Mutating an antibody Fv against a carrier domain

The target was a carrier domain-containing protein from Alphaproteobacteria.

Target sequence (residues unprefixed): MKEIVKRSIEELNELLPMQKKLSIEEKTPLVGEKSSLESIDLVNLFVCLEKNLKEKKNHTLTFDEILQNIEHLKTVGSLELFLTKKFENEKK

Starting Fv (heavy chain H:, light chain L:, each numbered sequentially): VH: QVQLQQPGAELVKPGASVKLSCKASGYTSFFGEMHWVKQRPGRGLEWIGRIDLSTGITKYNEKFKSKATLTVDKPSSTAYMQLSSLTSEDSAVYYCARLDFFGYRQPWYWGQGTTVTVSS VL: QAVVTQESALTTSPGETVTLTCRSSTGAVTTRGLANWVQEKPDHLFTGLIGGTTNRMPGVPARFSGSLIGNKAALTITGAQTEDEAIYFCALRIGSHTVFGGGTKLTVL

Computed backbone of the complex, before any changes:
């Protein structure tokens, strides 16, 4: 899942002005007061994630699932962990 | 779905300030945008600005940058717009409109508006 | 500063198909322009119809659809009804701002 998240952030960064581009580090904030991402930027990130998960892993992620777990998605690292846990259970 | 509650009317004096509220109820997402819109007869709709409900970041129409201040109180799900230094030009109906993100749909929900009357 | 232009008035009849358009002064409307359509009925009754250019709001009748046609956003009413007589505003996101059009008064006779 780490590579999927990395690619999705790189694609988001192409849409962001230089001063808003995110570093791809485990502690980088995504959601909450410490994050520089506006709601539209988060939607764009989740669109990229949905696309990359479907294209690279044939996994389906819905926005409802993201919203239900938003408290666990505060950083890049927590997003990676969430995706890993979610799709490990579905492989079986 | 989301419902936005606004006071029906505010009567205020020239030179004063007023703080308009917009309380969201029903299902609301963690993130979205609250927009504020001014309507006067014959003048159409004017976009005042928006506040991001996740970050509190604001954007203003330059025309209203010194007139309006947007805030949000997340615990009560209430957005506010303060209008300062009121004149007769500020007499209007003011709407809040919430832009949510449900996947790609980006639905808009409108309040019923607050009629502000500035009179001496 | 950016201007959003709509037809000032259109007349249609019950059962007819009518298309309202929304043009930006800054260029072609794209899916990133996030066109939104709202209906105003008497006594300042505002109802959101379309968000994100194409997405019908919950509870909005299926006869309403949003699209891009050429360089413009469009609202199409397929099989107009007498209760559709209203003023229709579009709003576009242009840069970091939202800009409303002047509104289209739709008459259904």
């Amino acid at each position: 899942m780490k590579e999927i998240v990395k690619r999705s952030i790189e694609e988001l960064n192409e849409l962001l002005p230089m001063q808003k581009k995110l570093s791809i580090e485990e502690k980088t904030p995504l959601v909450g007061e410490k994050s520089s991402l506006e709601s539209i930027d988060l939607v764009n990130l989740f669109v990229c994630l949905e696309k990359n998960l479907k294209e690279k892993k044939n996994h389906t992620l819905t926005f409802d699932e993201i919203l239900q777990n938003i408290e666990h998605l505060k950083t890049v690292g927590s997003l990676e962990l969430f995706l890993t846990k979610k799709f490990e259970n579905e492989k079986k | 779905q989301v419902q936005l509650q606004q006071p029906g009317a505010e009567l205020v004096k020239p030179g004063a300030s007023v703080k308009l509220s917009c309380k969201a109820s029903g299902y609301t997402s963690f993130f979205g945008e609250m927009h504020w819109v001014k309507q006067r007869p014959g003048r159409g709709l004017e976009w005042i600005g928006r506040i991001d409900l996740s970050t509190g970041i604001t954007k203003y129409n330059e025309k209203f940058k010194s007139k309006a201040t947007l805030t949000v109180d997340k615990p009560s799900s209430t957005a506010y717009m303060q209008l300062s230094s009121l004149t007769s030009e500020d007499s209007a109906v003011y709407y809040c409109a919430r832009l949510d993100f449900f996947g790609y749909r980006q639905p808009w929900y409108w309040g019923q508006g607050t009629t502000v009357t500035v009179s001496s | 500063q950016a201007v959003v232009t709509q037809e000032s008035a259109l007349t249609t009849s019950p059962g007819e198909t009518v298309t309202l358009t929304c043009r930006s002064s800054t260029g072609a409307v794209t899916t990133r322009g996030l066109a939104n359509w709202v209906q105003e009925k008497p006594d300042h009754l505002f109802t959101g119809l379309i968000g994100g250019t194409t997405n019908r709001m919950p509870g909005v009748p299926a006869r309403f659809s949003g699209s891009l046609i050429g360089n413009k956003a469009a609202l199409t009413i397929t099989g107009a009804q007498t209760e559709d007589e209203a003023i229709y505003f579009c709003a576009l996101r242009i840069g970091s701002h939202t800009v409303f059009g002047g509104g289209t008064k739709l008459t259904v006779l």

None of these binders was made or assayed; every structure and outcome is a computed prediction.

The first mutant, H:F102L/H:Y104T/L:L34F, was predicted to leave stability about level with the starting design, which remained the reference. Shortening H:Y104 to threonine gave up its contact with V47, while L:F34 lay against I40, which leucine had only grazed. H:102 stayed marginal to F63. The hydrophobic loss and gain may have cancelled.

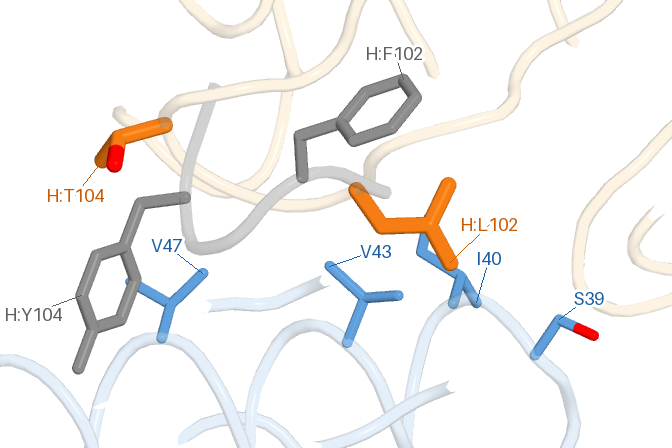
H:Y104T and H:F102L near I40, V43 and V47, with the old binder laid onto the new pose; old side chains are gray, new ones orange and target residues blue. Here and below, any dashes link polar atoms that lie close in one sampled model; the description keeps to bonds found in a majority of the models.

H:D52S/L:R32Y/L:R93Y was predicted to destabilize the complex. H:D52 had hydrogen-bonded to the side chain and backbone of S39, whereas L:R32 and L:R93 had only brushed L15 and I40, respectively. The mutant could not be placed reliably, so losing the aspartate's bonds was a plausible but unproven cause.

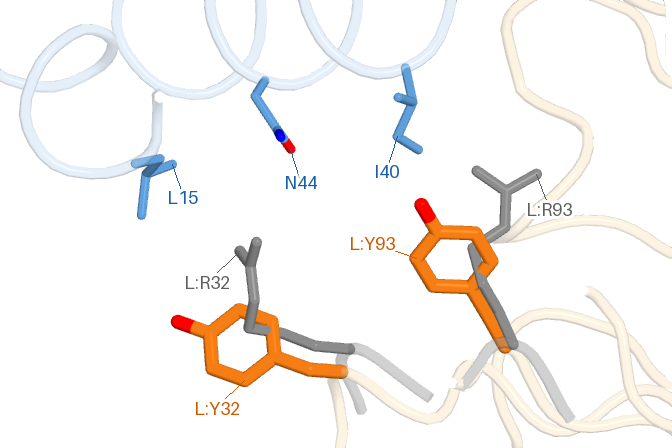
L:R32Y and L:R93Y near L15, I40 and N44, with the mutant laid onto the earlier pose.

On its own, H:F101S destabilized the modelled complex. This CDR-H3 phenylalanine had covered S39, I40 and V43, and no dependable binding mode emerged without it. A small, polar serine probably could not replace a ring on that largely hydrophobic helical surface.

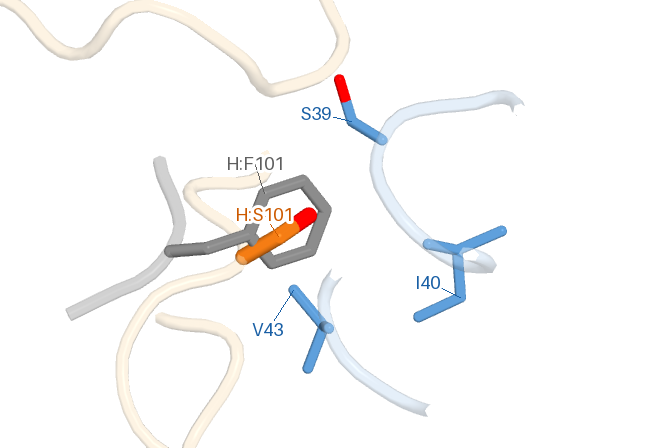
H:F101S beside S39, I40 and V43.

Destabilization was also predicted for H:F31W/H:F101D/H:F102W. H:F31 had rested against S39, V43 and L67, and H:F102 had skimmed F63; the new contacts were uncertain. Aspartate at H:101 would bring a charge against I40 and V43, a likely penalty, although the bulky tryptophans may have contributed.

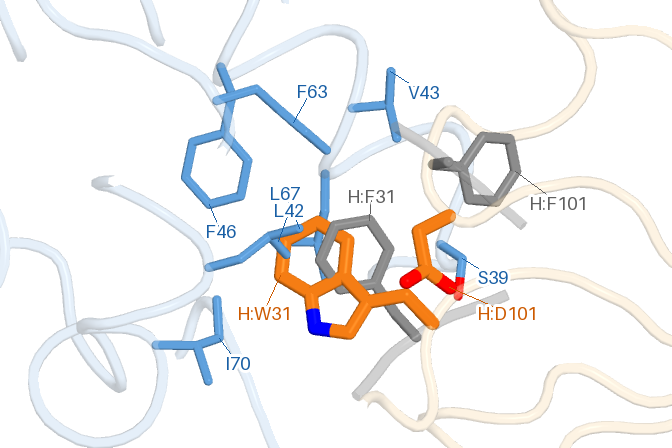
H:F31W and H:F101D with S39, L42, V43, F46 and L67.

H:G32N/H:D52S/L:R93P was predicted to destabilize the complex, leaving its arrangement unclear. Both H:D52 and the backbone of H:G32 had hydrogen-bonded to S39, so the mutations may have disturbed that polar anchor. Proline at L:93, near I40, could also have distorted CDR-L3.

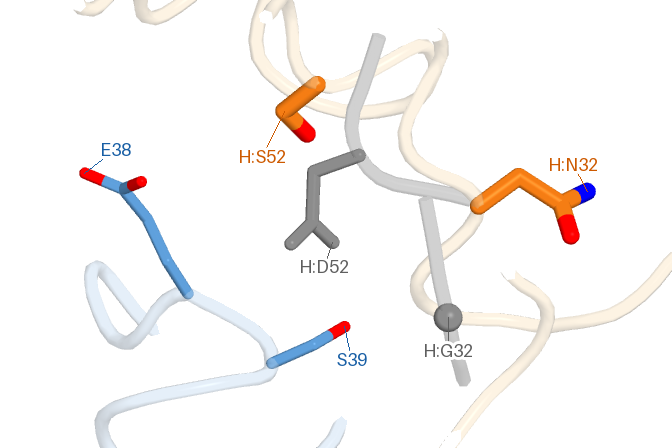
H:D52S and H:G32N beside E38 and S39.

With H:S29N/L:R32F/L:L34I, predicted stability hardly moved. H:N29 just reached L67, and L:F32 traded arginine's glancing contact with L15 for packing against N44. Meanwhile L:I34 lost touch with I40, and H:I57 came off E38. These exchanges brought no apparent net benefit, and the reference stood.

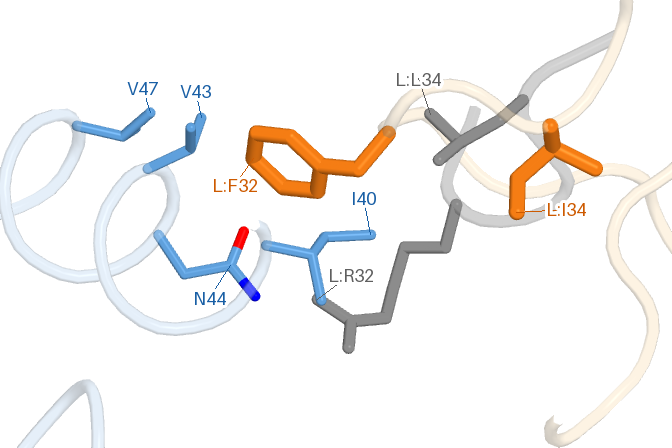
L:R32F and L:L34I near I40, V43 and N44, with the old binder laid onto the new pose.

H:G103L was predicted to be neutral and was not kept. Leucine, like glycine, only skirted F63. This CDR-H3 position apparently had room for a larger side chain but offered little surface to bury it against.

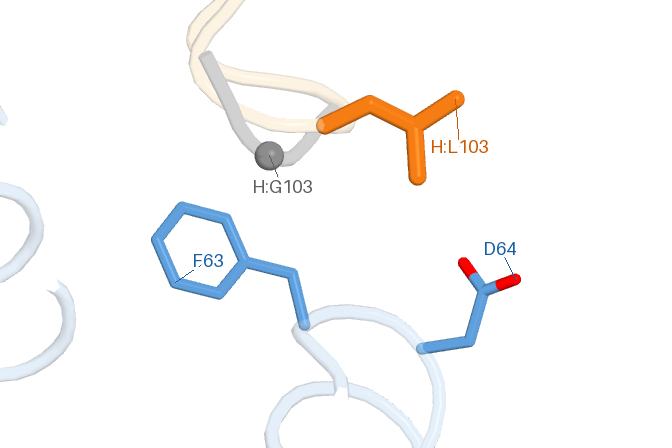
H:G103L near F63 and D64.

The CDR-H2 mutant H:R50I/H:S54D/H:I57V destabilized the computed complex. Previously H:I57 had leaned on E38, with H:R50 at the fringe of E38 and H:S54 at that of S39. No trustworthy structure resulted, but removing a positive charge and adding a negative one near a glutamate could have caused repulsion.

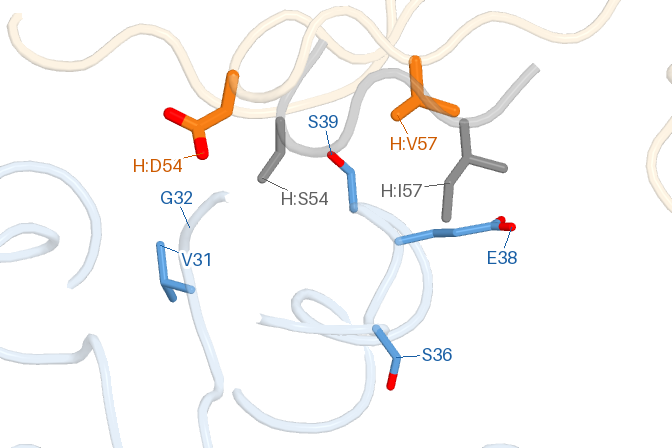
H:S54D and H:I57V with V31, S36, E38 and S39.

H:F31Y made little difference to predicted stability, so phenylalanine stayed. The ring's contacts shifted from S39, V43 and L67 to L42 and I70. The hydrophobic patch seemed broad enough to accommodate either aromatic residue, with no evident reward for the hydroxyl.

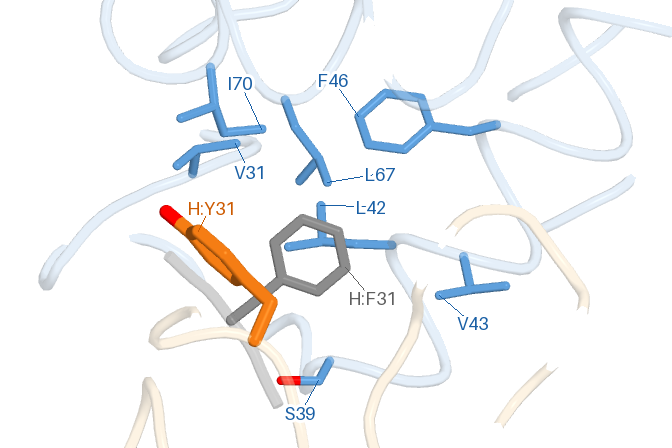
H:F31Y among S39, L42, V43, L67 and I70.

For H:F30K/H:R50Y/H:D52H, the prediction was a destabilized complex, with no well-defined pose. Lysine replaced a ring that had lain against V31 and I70, tyrosine removed a positive charge near E38, and histidine replaced the aspartate bonded to S39. Any of these could have been costly.

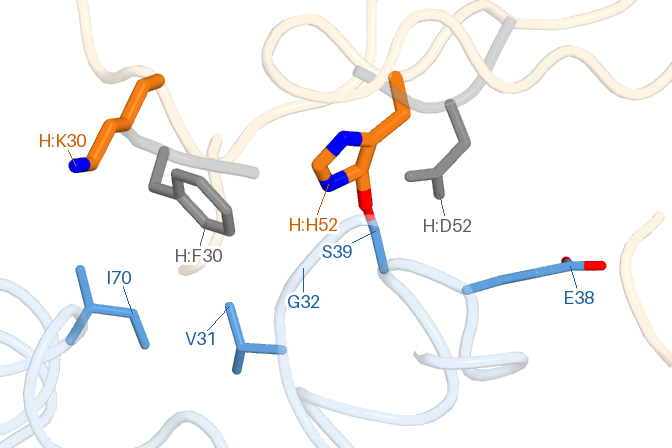
H:D52H and H:F30K with V31, E38, S39 and I70.

H:S54F was predicted to stabilize the complex greatly and became the reference. Serine had scarcely reached S39, whereas phenylalanine settled against V31 and L42. Neighbouring H:T55 also gained contact with E38, though the backbone hydrogen bond from H:G32 to S39 disappeared. Burying a ring against aliphatic side chains probably outweighed that loss. The hydrophobic surroundings also suggested why aspartate here might have been a poor match.

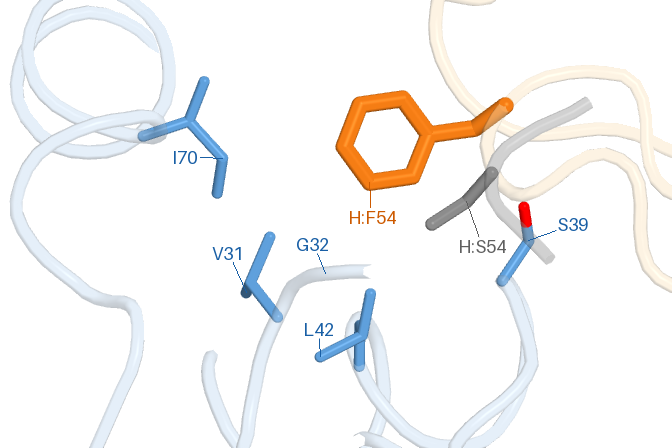
H:S54F with V31, S39, L42 and I70.

Against this new reference, H:D52E/H:T55S/H:F101Y was predicted to destabilize the complex severely. Although chemically conservative, every mutation altered a contact residue: H:D52 had bonded to S39, H:T55 had met E38, and H:F101 had covered S39 and I40. Without a reliable structure the cause stayed open, but a longer acid or an added hydroxyl may have fitted poorly around S39.

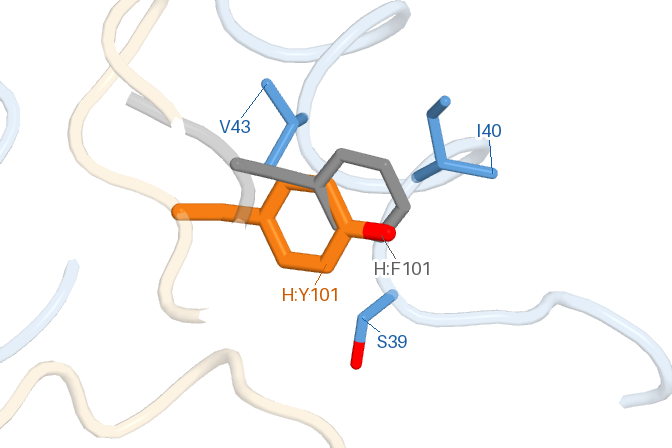
H:F101Y beside S39, I40 and V43.

H:T55S alone destabilized the modelled complex, though less severely. Threonine's packing against E38 dwindled to faint contacts with L37 and E38, even as H:F30 regained I70 and H:G32 its hydrogen bond to S39. The threonine methyl group therefore seemed useful, since even a charged target residue offers carbon atoms for packing.

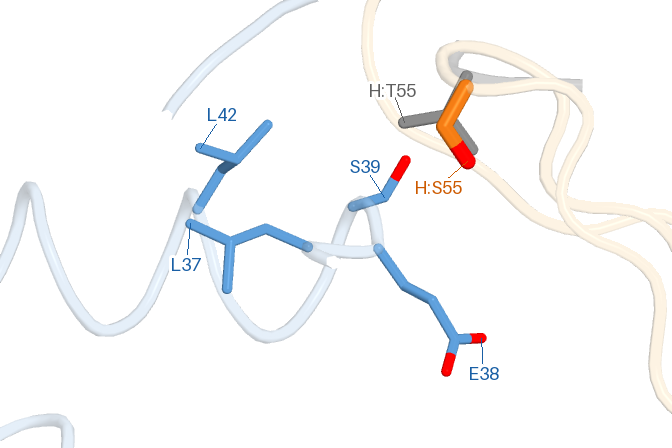
H:T55S beside L37, E38, S39 and L42.

H:G32A/H:F102Y/H:Q106W was predicted to stabilize the complex and was carried forward, with H:S54F, as the reference. Tryptophan lay against I40, which glutamine had only grazed, and L:R93 took over from L:L34 in contacting that residue. H:A32 remained marginal to S39, and H:Y102, like its predecessor, made no lasting contact. Better burial of I40 was the likeliest explanation, but no mutant isolated it.

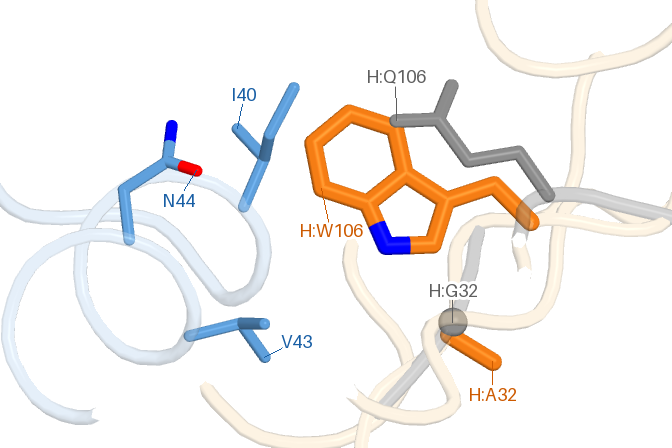
H:Q106W and H:G32A with I40, V43 and N44.

Strong destabilization was predicted for H:T55K/H:Y104I/L:R93G. Lysine exchanged threonine's packing against E38 for hydrogen bonds to the target backbone at G32 and S35. Glycine removed both the L:R93 salt bridge to E38 and its contact with I40, while H:I104 still reached V47. Elsewhere, H:F31 gained I70, H:Y102 met F63 and hydrogen-bonded to D64, and H:D52 no longer sat close to the like charge of E38. These apparent gains did not compensate, suggesting that the combined losses around E38 and I40 mattered more.

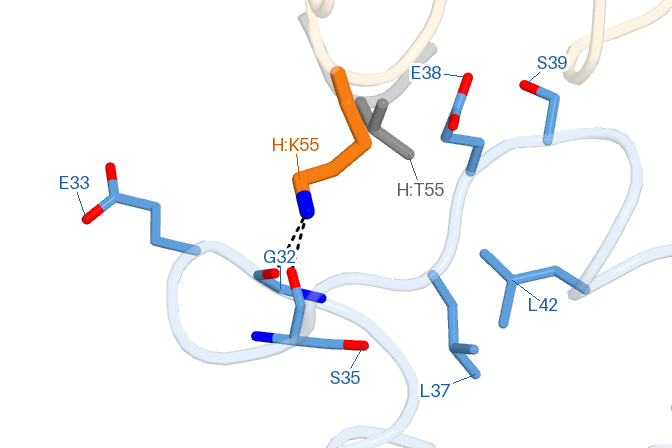
H:T55K with target residues G32, S35, L37 and E38.

H:D100E left predicted stability essentially unchanged and was not adopted. Neither acid made steady contact with the target. H:F31 again gained I70 and H:Y102 engaged F63 and D64, while the salt bridge from L:R93 to E38 was lost. Losing that bridge was thus tolerable here, and probably did not by itself explain the previous result.

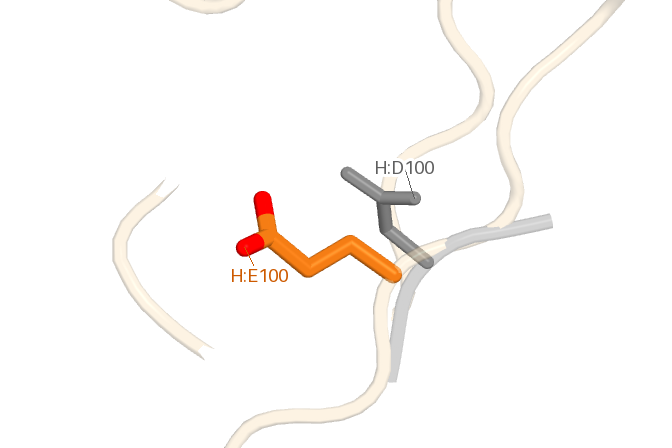
H:D100E, with no target residue close enough to be drawn.

The best design overall carried H:G32A/H:S54F/H:F102Y/H:Q106W and was predicted to form a far more stable complex than the starting Fv.

Final sequence: VH: QVQLQQPGAELVKPGASVKLSCKASGYTSFFAEMHWVKQRPGRGLEWIGRIDLFTGITKYNEKFKSKATLTVDKPSSTAYMQLSSLTSEDSAVYYCARLDFYGYRWPWYWGQGTTVTVSS VL: QAVVTQESALTTSPGETVTLTCRSSTGAVTTRGLANWVQEKPDHLFTGLIGGTTNRMPGVPARFSGSLIGNKAALTITGAQTEDEAIYFCALRIGSHTVFGGGTKLTVL

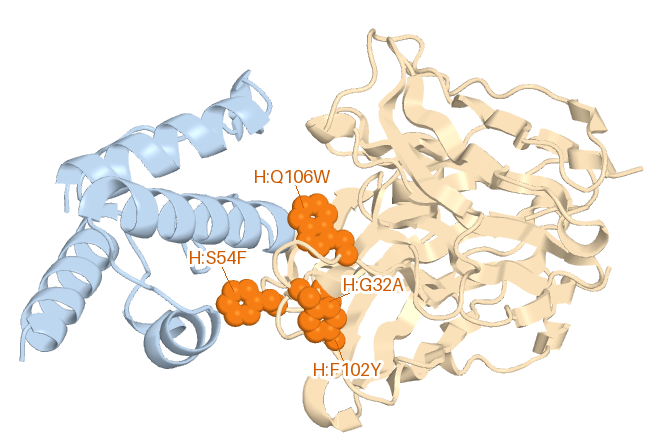
The whole final complex, with the target pale blue, the binder pale orange and side chains that differ from the start as orange spheres.

The predictions favored aromatic side chains over the target's hydrophobic surface, around a polar anchor at E38 and S39. The clearest cases were H:F54 against V31 and L42, and H:F101 across S39, I40 and V43. H:31 accepted phenylalanine or tyrosine, with phenylalanine reaching L42, V43, F46 and L67 in the final model, and H:F30 also meeting L67. Tryptophan at H:106 appeared to suit I40, although it was favored only as part of a combination.

At the anchor, the predictions favored threonine over serine at H:55 and keeping aspartate at H:52, hydrogen-bonded to S39 despite the nearby charge of E38. Arginines at H:50 and L:93 formed salt bridges with E38 in the final model. Every mutant that replaced this aspartate or either arginine was predicted to destabilize the complex, though each carried other mutations too. The predictions argued against disturbing this cluster or putting small polar or acidic residues at H:54 and H:101, and offered little reward for extra bulk at the peripheral position H:103.